Tuning a nanobody against a bacterial YhcH/YjgK/YiaL family protein

The target, a YhcH/YjgK/YiaL family protein: MAIFGKLDCIKNQIKEDNFQLAFNYLENISNDIFEIKNGDCVKELINENMFVLKQTYFSKPRSECFFESHKKYIDIQYIVKGSEIMDVSHIDDLEITEAYNEEKDFTKYSTKNEFSSLHIKEKELAIFYPSDGHQPCIKVDKTEQIYKVVIKISTNS

The starting nanobody (both chains are numbered sequentially): DVQLVESGGGLVQPGGSLRLSCAYSGSTFGISSIDWYRQAPGKERELVAGINFLFGRFADSTNYADSVKGRFTISRDSAKNTVYLQMNSLKPEDTAVYYCNAKITYRRGSKDYWGQGTQVTVSS

Predicted structure:
């Protein structure tokens, strides 16, 4: 079940060690993330169960976005600068458009059904578990540059 | 630790082709990129081609030295834990020992791992 809110609040509710490591990382993000070129992604290893993706991109109209899910990892998606809409739906309510890709760890979906939409702002995050289909990168009002950190925490599923 | 094993080198005539393989194993989870370098006798080691391992919806990105662009192609088969360098239209100046390099990036720096190298000789 997806979780979202301010980092400062969420870190006091989720006490599991891997999440606490991730939240500590997010509290100490350095300004070098702003040196990443648009469209680039930088991967950093935390430990054998956890890695970080530092990303920047321009937000897009919803029609240019897609739902996805991951089997091997839990996503923590944290907005460093900018804001975006992230749509959320249980994967059982979504229609697969690209089958699970083992190497990239994602399944792609679309839907004609209702879904929830999260407006995630600077210093806020969403946590997506494997059953949480999510459609991120959606512009709020107009296209803007987003700086995002995604922390991937390994699952046993 | 990451282990890298290069293969596919050999002797080839000018204009010929070779495909080099870089098999990677060990603690490969954190690899962010694999690059091919080459070193000719009496020269410094130089970057030839690189591939960045991107995750999820992102396709891997590639880069090439100007001297090989259009002739060499780097690619990855992640099911086989192998990166390839397809070398076409080979020239005598491509003669070198070819090394693959894997990089793991951490918050406080990065580590580089090197293979033993494979000899490519282009001569008539």
């Amino acid at each position: 079940m997806a979780i979202f809110g301010k980092l400062d609040c969420i870190k006091n509710q989720i006490k599991e060690d891997n999440f606490q490591l991730a939240f500590n990382y997010l509290e100490n993000i350095s300004n070098d993330i702003f040196e990443i070129k648009n469209g680039d992604c930088v991967k950093e290893l935390i430990n054998e169960n956890m890695f970080v993706l530092k990303q920047t991109y321009f937000s897009k109209p919803r029609s240019e976005c897609f739902f996805e899910s991951h089997k091997k990892y839990i996503d923590i998606q944290y907005i460093v600068k900018g804001s975006e809409i992230m749509d959320v739906s249980h994967i059982d309510d979504l229609e697969i458009t690209e089958a699970y890709n083992e190497e990239k760890d994602f399944t792609k979906y679309s839907t004609k059904n209702e879904f929830s939409s999260l407006h995630i702002k600077e210093k806020e995050l969403a946590i997506f578990y494997p059953s949480d289909g999510h459609q991120p990168c959606i512009k709020v009002d107009k296209t803007e540059q987003i700086y995002k950190v995604v922390i991937k925490i390994s699952t046993n599923s | 630790d990451v282990q890298l094993v290069e293969s596919g080198g050999g002797l080839v005539q000018p204009g010929g082709s070779l495909r080099l393989s870089c098999a990677y194993s060990g603690s490969t989870f954190g690899i962010s990129s694999i690059d091919w370098y080459r070193q000719a006798p009496g020269k410094e080691r130089e970057l030839v081609a690189g591939i960045n391992f991107l995750f999820g919806r992102f396709a891997d990105s590639t880069n090439y030295a100007d001297s090989v662009k259009g002739r060499f192609t780097i690619s990855r088969d992640s099911a086989k834990n192998t990166v390839y360098l397809q070398m076409n239209s080979l020239k005598p100046e491509d003669t070198a020992v070819y090394y693959c390099n894997a990089k793991i990036t951490y918050r406080r720096g990065s580590k580089d791992y090197w293979g033993q190298g494979t000899q490519v000789t282009v001569s008539s």

Every structure and outcome here is a computer prediction, and none has been tested in the lab.

1. The first round combines L54Y, Y106N and R107T. In the binder's CDR2, L54 touches target C41, while in CDR3, Y106 rests on target L45 and R107 on Y25 and N28. With these substitutions, the binder is predicted to hold the target less firmly. Y54 gains a hydrogen bond to target D40 and N106 stays on L45, but T107 loses N28. Arginine's reach may matter, though this round cannot isolate it.

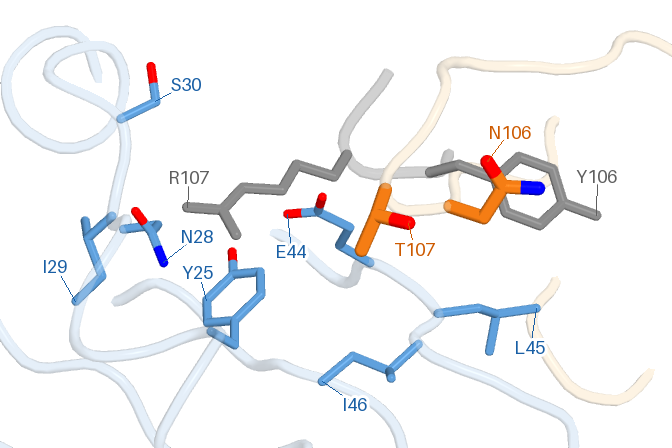
R107T and Y106N near target Y25, N28 and L45, with old side chains gray, new ones orange and target residues blue. Each close-up shows one of several predicted models, with close polar atoms joined by dashes; the text counts only contacts that most of the models share.

2. I31D puts a charge on a CDR1 residue that only grazes target K43. The prediction: probably a much worse binder. No reliable pose emerges. So faint a contact doesn't explain this, although isoleucine may help support its own loop.

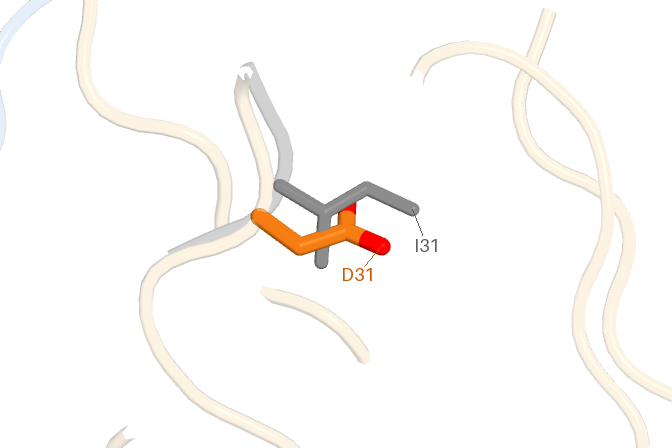
I31D, with no target residue near enough to draw.

3. Next come L54V, F55Y and R107E. Binder L54 touches target C41, R107 meets Y25 and N28, and F55 sits in a target pocket formed by F51, L53, Y73, K104, D105 and K152. Predicted binding is far weaker than for the starting design. V54 and Y55 keep their predecessors' contacts, while E107 retains only Y25. The charge reversal is one suspect, and a poorly accommodated tyrosine hydroxyl is another.

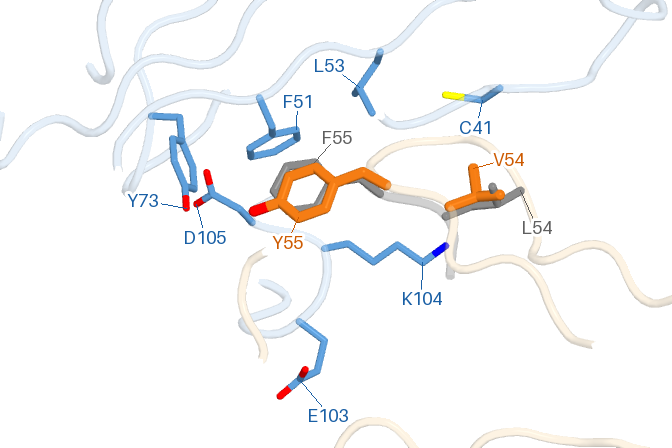
F55Y and L54V beside target C41, F51, L53 and Y73.

4. G30Y, G56L and A59R enlarge three small binder residues. G30 brushes target K43 and L45, A59 brushes K104, and G56 shares a backbone hydrogen bond with K104. The modelled binder holds the target far less firmly. Its placement is uncertain, perhaps because the added bulk crowds the interface or restricts the loops.

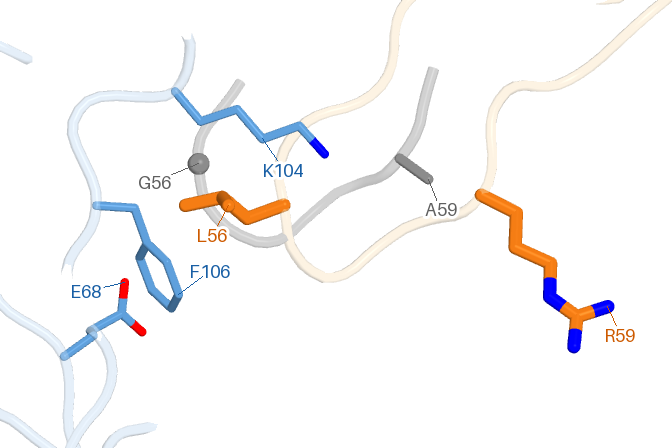
G56L and A59R near target E68, K104 and F106.

5. This round tries F29V, G56N and T105I. Binder F29 lies against target L45, E48, F51 and Y73, while G56 and T105 make backbone hydrogen bonds to K104 and L45, respectively. The computed verdict is probably a better binder, and it becomes the current lead. V29 gives up phenylalanine's packing, and I105 keeps its backbone bond. N56 adds hydrogen bonds to target H70 and K152 and to the backbone of K104 and D105. That network plausibly helps, but the credit belongs to the trio.

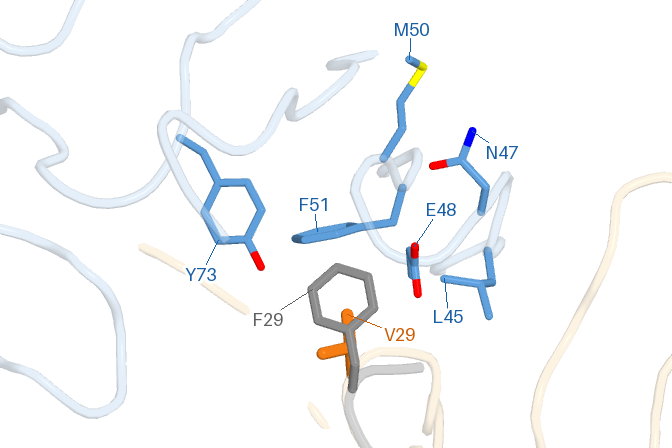
F29V beside target L45, E48, F51 and Y73.

6. N56Q, F58Q and A59Y all fall in CDR2, where N56 makes its polar network, F58 rests on target Q55 and A59 skims K104. With them in place, expected binding is far weaker than for the current lead. There is no trustworthy pose, but a longer amide and a missing aromatic ring could both spoil the fit.

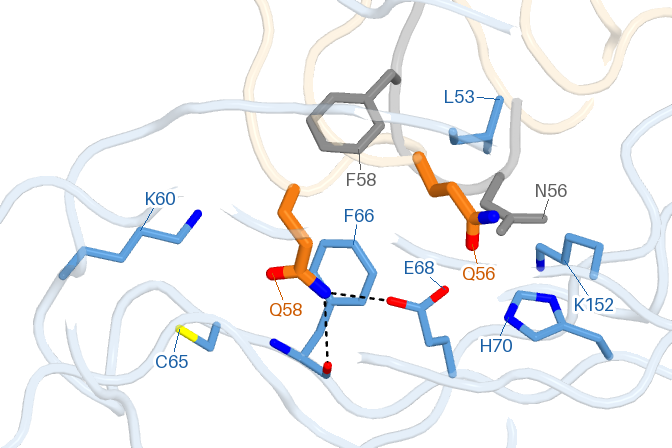
N56Q and F58Q near target L53, H70 and K152.

7. F53L trims a CDR2 residue that scarcely reaches target K43. With it, the binder is predicted to hold on less firmly. L53 makes no consistent target contact and the pose changes, suggesting that phenylalanine helps shape the binding loop.

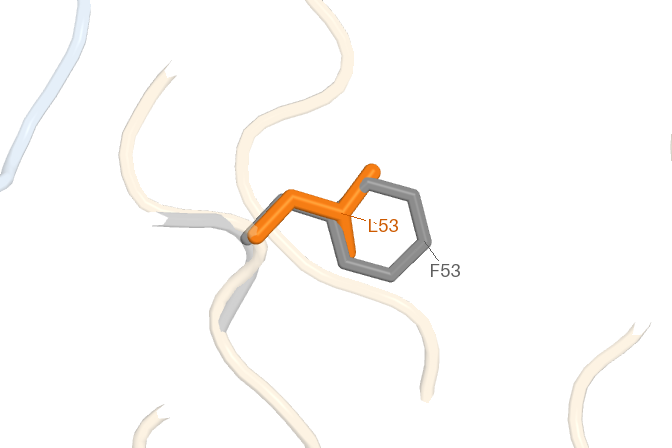
F53L, with the earlier binder overlaid on the variant's pose and no target residue near enough to draw.

8. N56R replaces the binder's small amide, bonded to target H70, K152, K104 and D105, with a long, positive side chain. The prediction: probably a much worse binder. R56 forms a salt bridge with target E68 and leans on F66 and F106, but the old network disappears, and binder F55 loses target Y73 and K104. The salt bridge apparently cannot repay those losses.

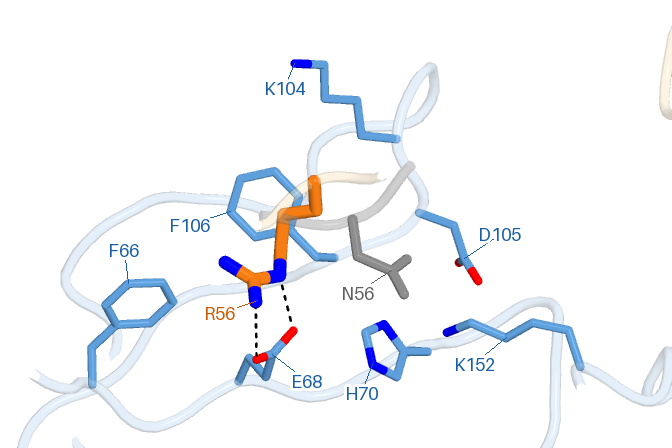
N56R among target F66, E68, H70 and F106.

9. F55I, N56Y and Y106H alter the binder's pocket residue, its hydrogen-bonding neighbor and a contact with target L45. Modelled binding is far weaker than for the current lead. H106 stays on L45, but I55 reaches only target F51 and L53. Y56 occupies part of the pocket without asparagine's hydrogen bonds, so packing alone may be a poor replacement.

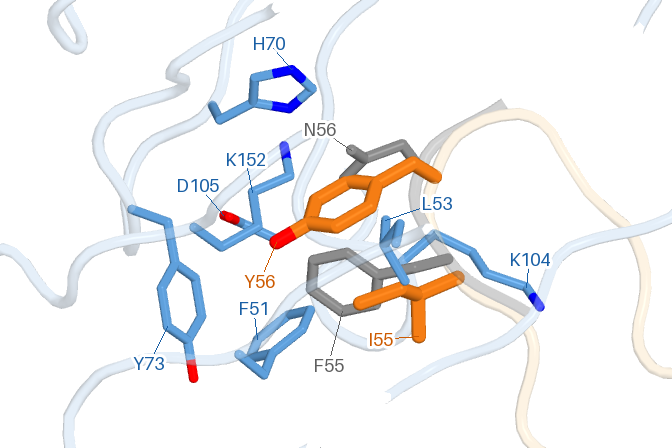
N56Y and F55I among target F51, L53, H70 and K152.

10. G30Y, R57Y and Y106R come together. Binder G30 and Y106 border target L45, while R57 forms a salt bridge with target E68 and lies against F66 and F106. The binder's predicted hold is far less firm. No dependable pose results, leaving crowding at position 30 and the lost charge at 57 as guesses.

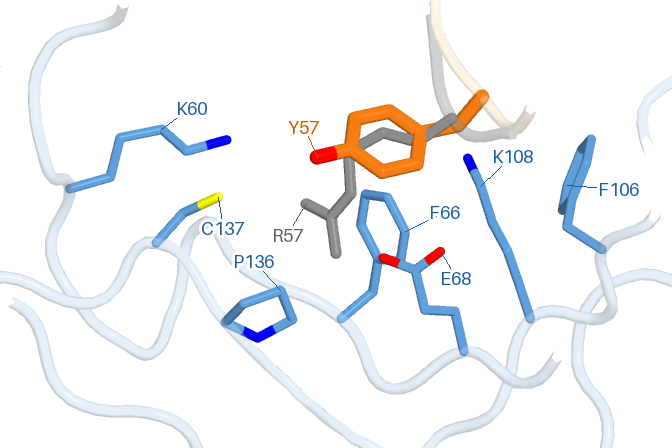
R57Y near target F66, E68 and F106.

11. F55Q, R57Y and Y106F change the binder's contacts with the target's pocket, E68 and L45, respectively. The computed verdict: probably a worse binder. Binder F106 keeps L45, but Q55 fills less of the pocket, Y57 touches E68 without a salt bridge, and N56 loses two bonds to the target backbone. The cost likely arises in CDR2.

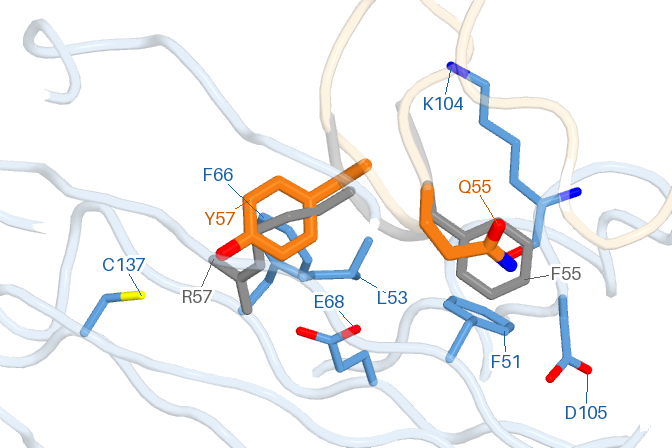
F55Q and R57Y beside target F51, L53, F66 and E68.

12. N56H puts a polar ring where the binder's asparagine bonds to target H70, K152, K104 and D105. Predicted binding is weaker than for the current lead. Histidine still bonds to the first three, but loses D105 and the backbone-to-backbone link with K104. The site seems sensitive to geometry as well as polarity.

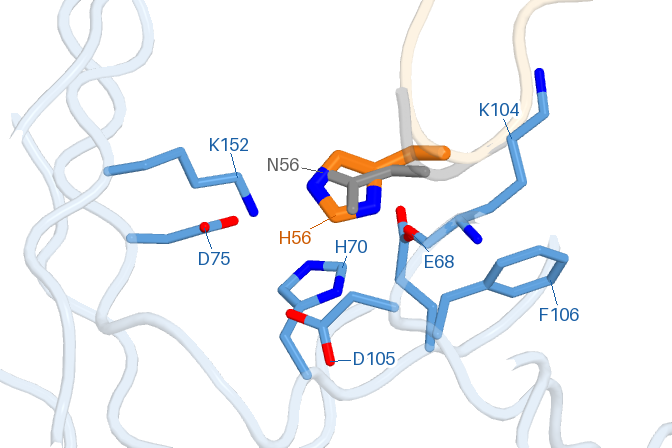
N56H among target H70, K104, D105 and K152.

13. This round combines G30I, F53L and R57N. Binder G30 and F53 lightly touch target K43, and R57 pairs with E68. The modelled binder holds the target far less firmly. I30 gains packing against target L45 and L53 a backbone bond to K43, but N57 keeps only F66. Losing the salt bridge may contribute, and F53L was already unfavorable alone.

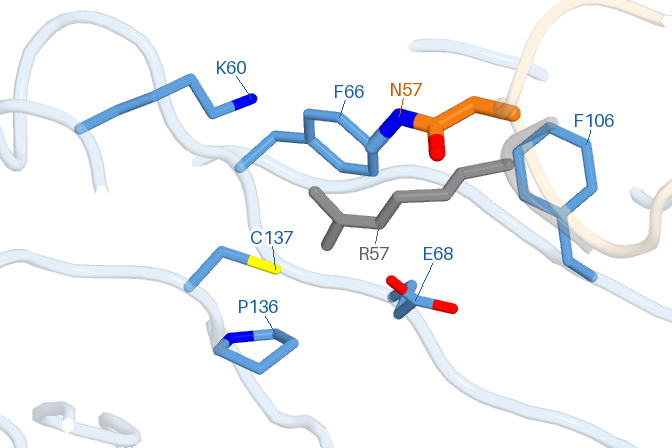
R57N near target K60, F66 and E68.

14. L54I, R57N and R107L replace the binder's contact with target C41 and the arginines reaching E68 and N28. The prediction: probably a much worse binder. The pose is too uncertain to read, though removing polar anchors from two loops is a plausible cause.

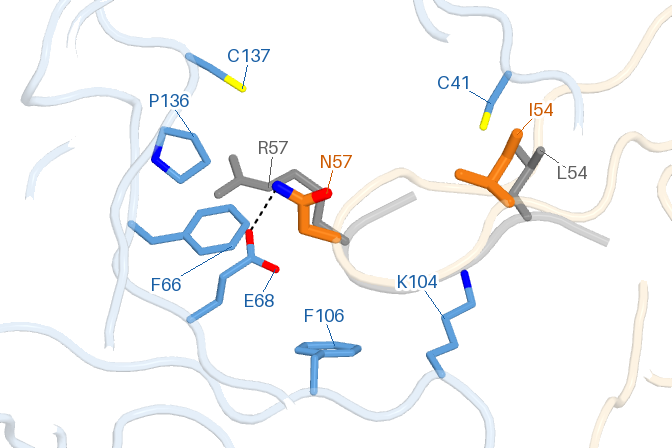
R57N and L54I near target C41, F66 and E68.

15. A59E adds a negative charge where the binder just grazes target K104. Expected binding is about the same as for the current lead, so the substitution is not kept. E59 also barely reaches the lysine, and the opposite charges form no salt bridge.

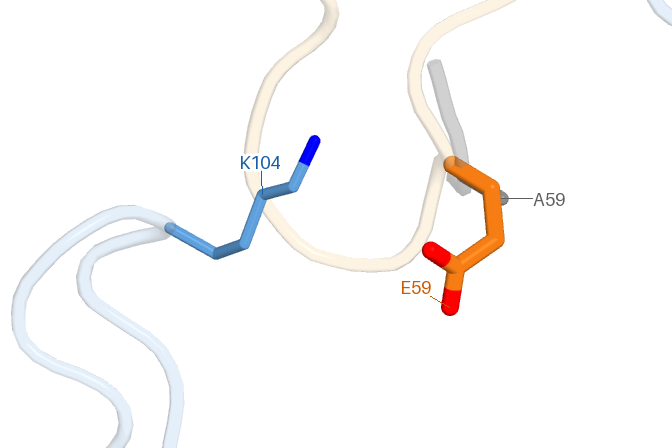
A59E beside target K104.

16. L54G removes the side chain from a binder residue that touches target C41 and bonds through its backbone to K104. With it, the binder is predicted to hold the target more firmly, and this becomes the current lead. G54 hardly contacts the target, but binder F58 now settles against D40 and C41. In the framework, R76 and S78 lose polar bonds to target E103, while D60 escapes its like charge. Glycine may give F58 the room or flexibility to fit better.

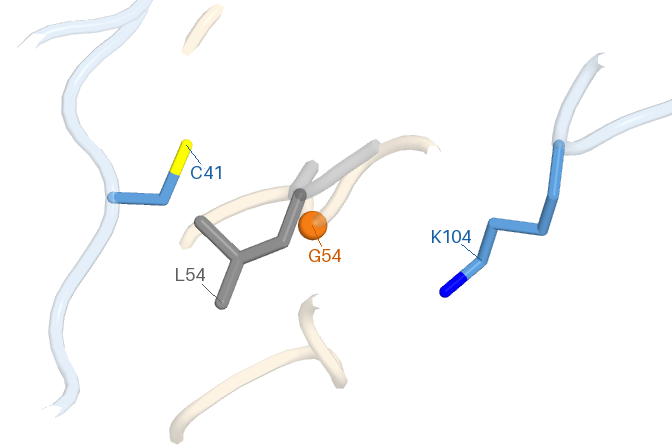
L54G near target C41 and K104.

17. Next are G54Q, Y106L and R107I. Binder G54 skims target K104, Y106 rests on L45, and R107 bonds to the backbone of Y25 and N28. The computed verdict: probably a much worse binder. L106 keeps L45 and Q54 engages C41, but F58 loses target D40 and I107 lacks arginine's hydrogen bonds. Either loss could matter.

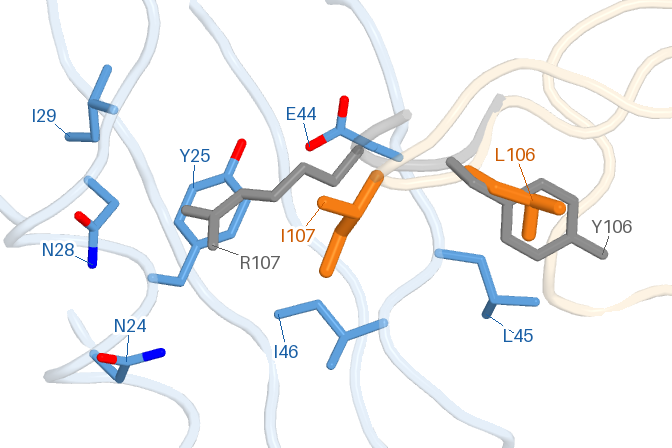
R107I and Y106L near target Y25, N28, L45 and I46.

18. F55V, Y106F and R107S shrink the binder's side chains at the target's pocket, L45 and Y25, respectively. Predicted binding is weaker than for the current lead. Binder F106 still covers L45, but V55 touches only target F51 and L53, and S107 scarcely reaches Y25. The two short replacements probably leave too much surface uncovered.

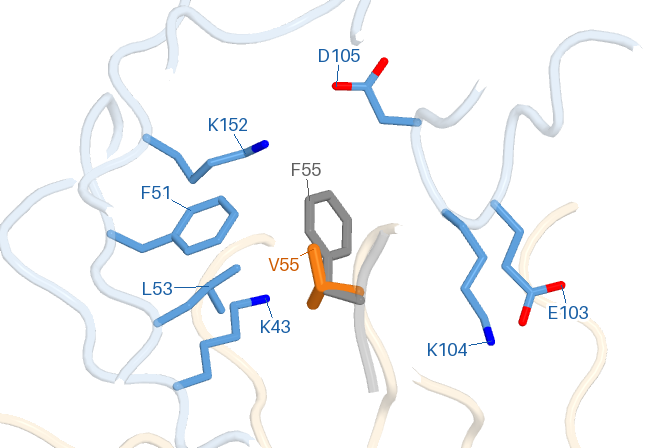
F55V near target F51, L53, K104 and K152.

The best design overall comes from round 16 and carries F29V, L54G, G56N and T105I. It is predicted to bind far better than the start, with a confidently modelled interface.

Its sequence: DVQLVESGGGLVQPGGSLRLSCAYSGSTVGISSIDWYRQAPGKERELVAGINFGFNRFADSTNYADSVKGRFTISRDSAKNTVYLQMNSLKPEDTAVYYCNAKIIYRRGSKDYWGQGTQVTVSS

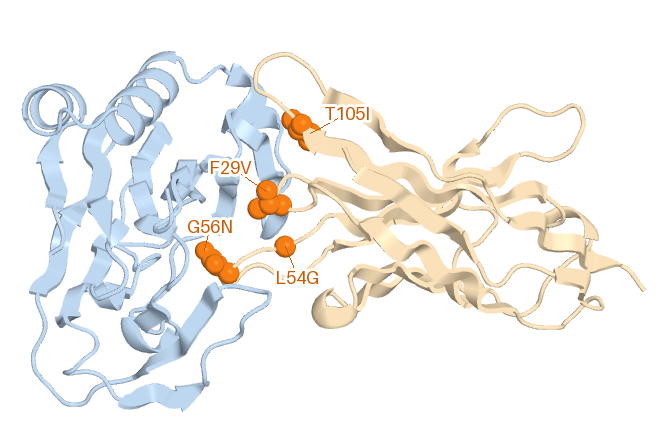
The final complex, with the target pale blue, the binder pale orange and side chains that differ from the start as orange spheres.

The predictions favor a binder centered on CDR2. Phenylalanine at 55 fills the target pocket around F51, L53 and Y73. Asparagine at 56 bonds to target H70, K152 and nearby backbone, and beats both histidine and arginine in direct comparisons. Arginine at 57 pairs with target E68, and glycine at 54 appears to help binder F58 lie against D40 and C41. In CDR3, binder I104, I105 and Y106 gather around target L45, while R107 reaches the backbone of Y25 and N28.

The predictions argue against aspartate at binder position 31 and leucine at 53, even though those positions barely meet the target. They also discourage enlarging the binder's G30 or replacing its F55, R57, Y106 or R107, although those changes were only tried in combination.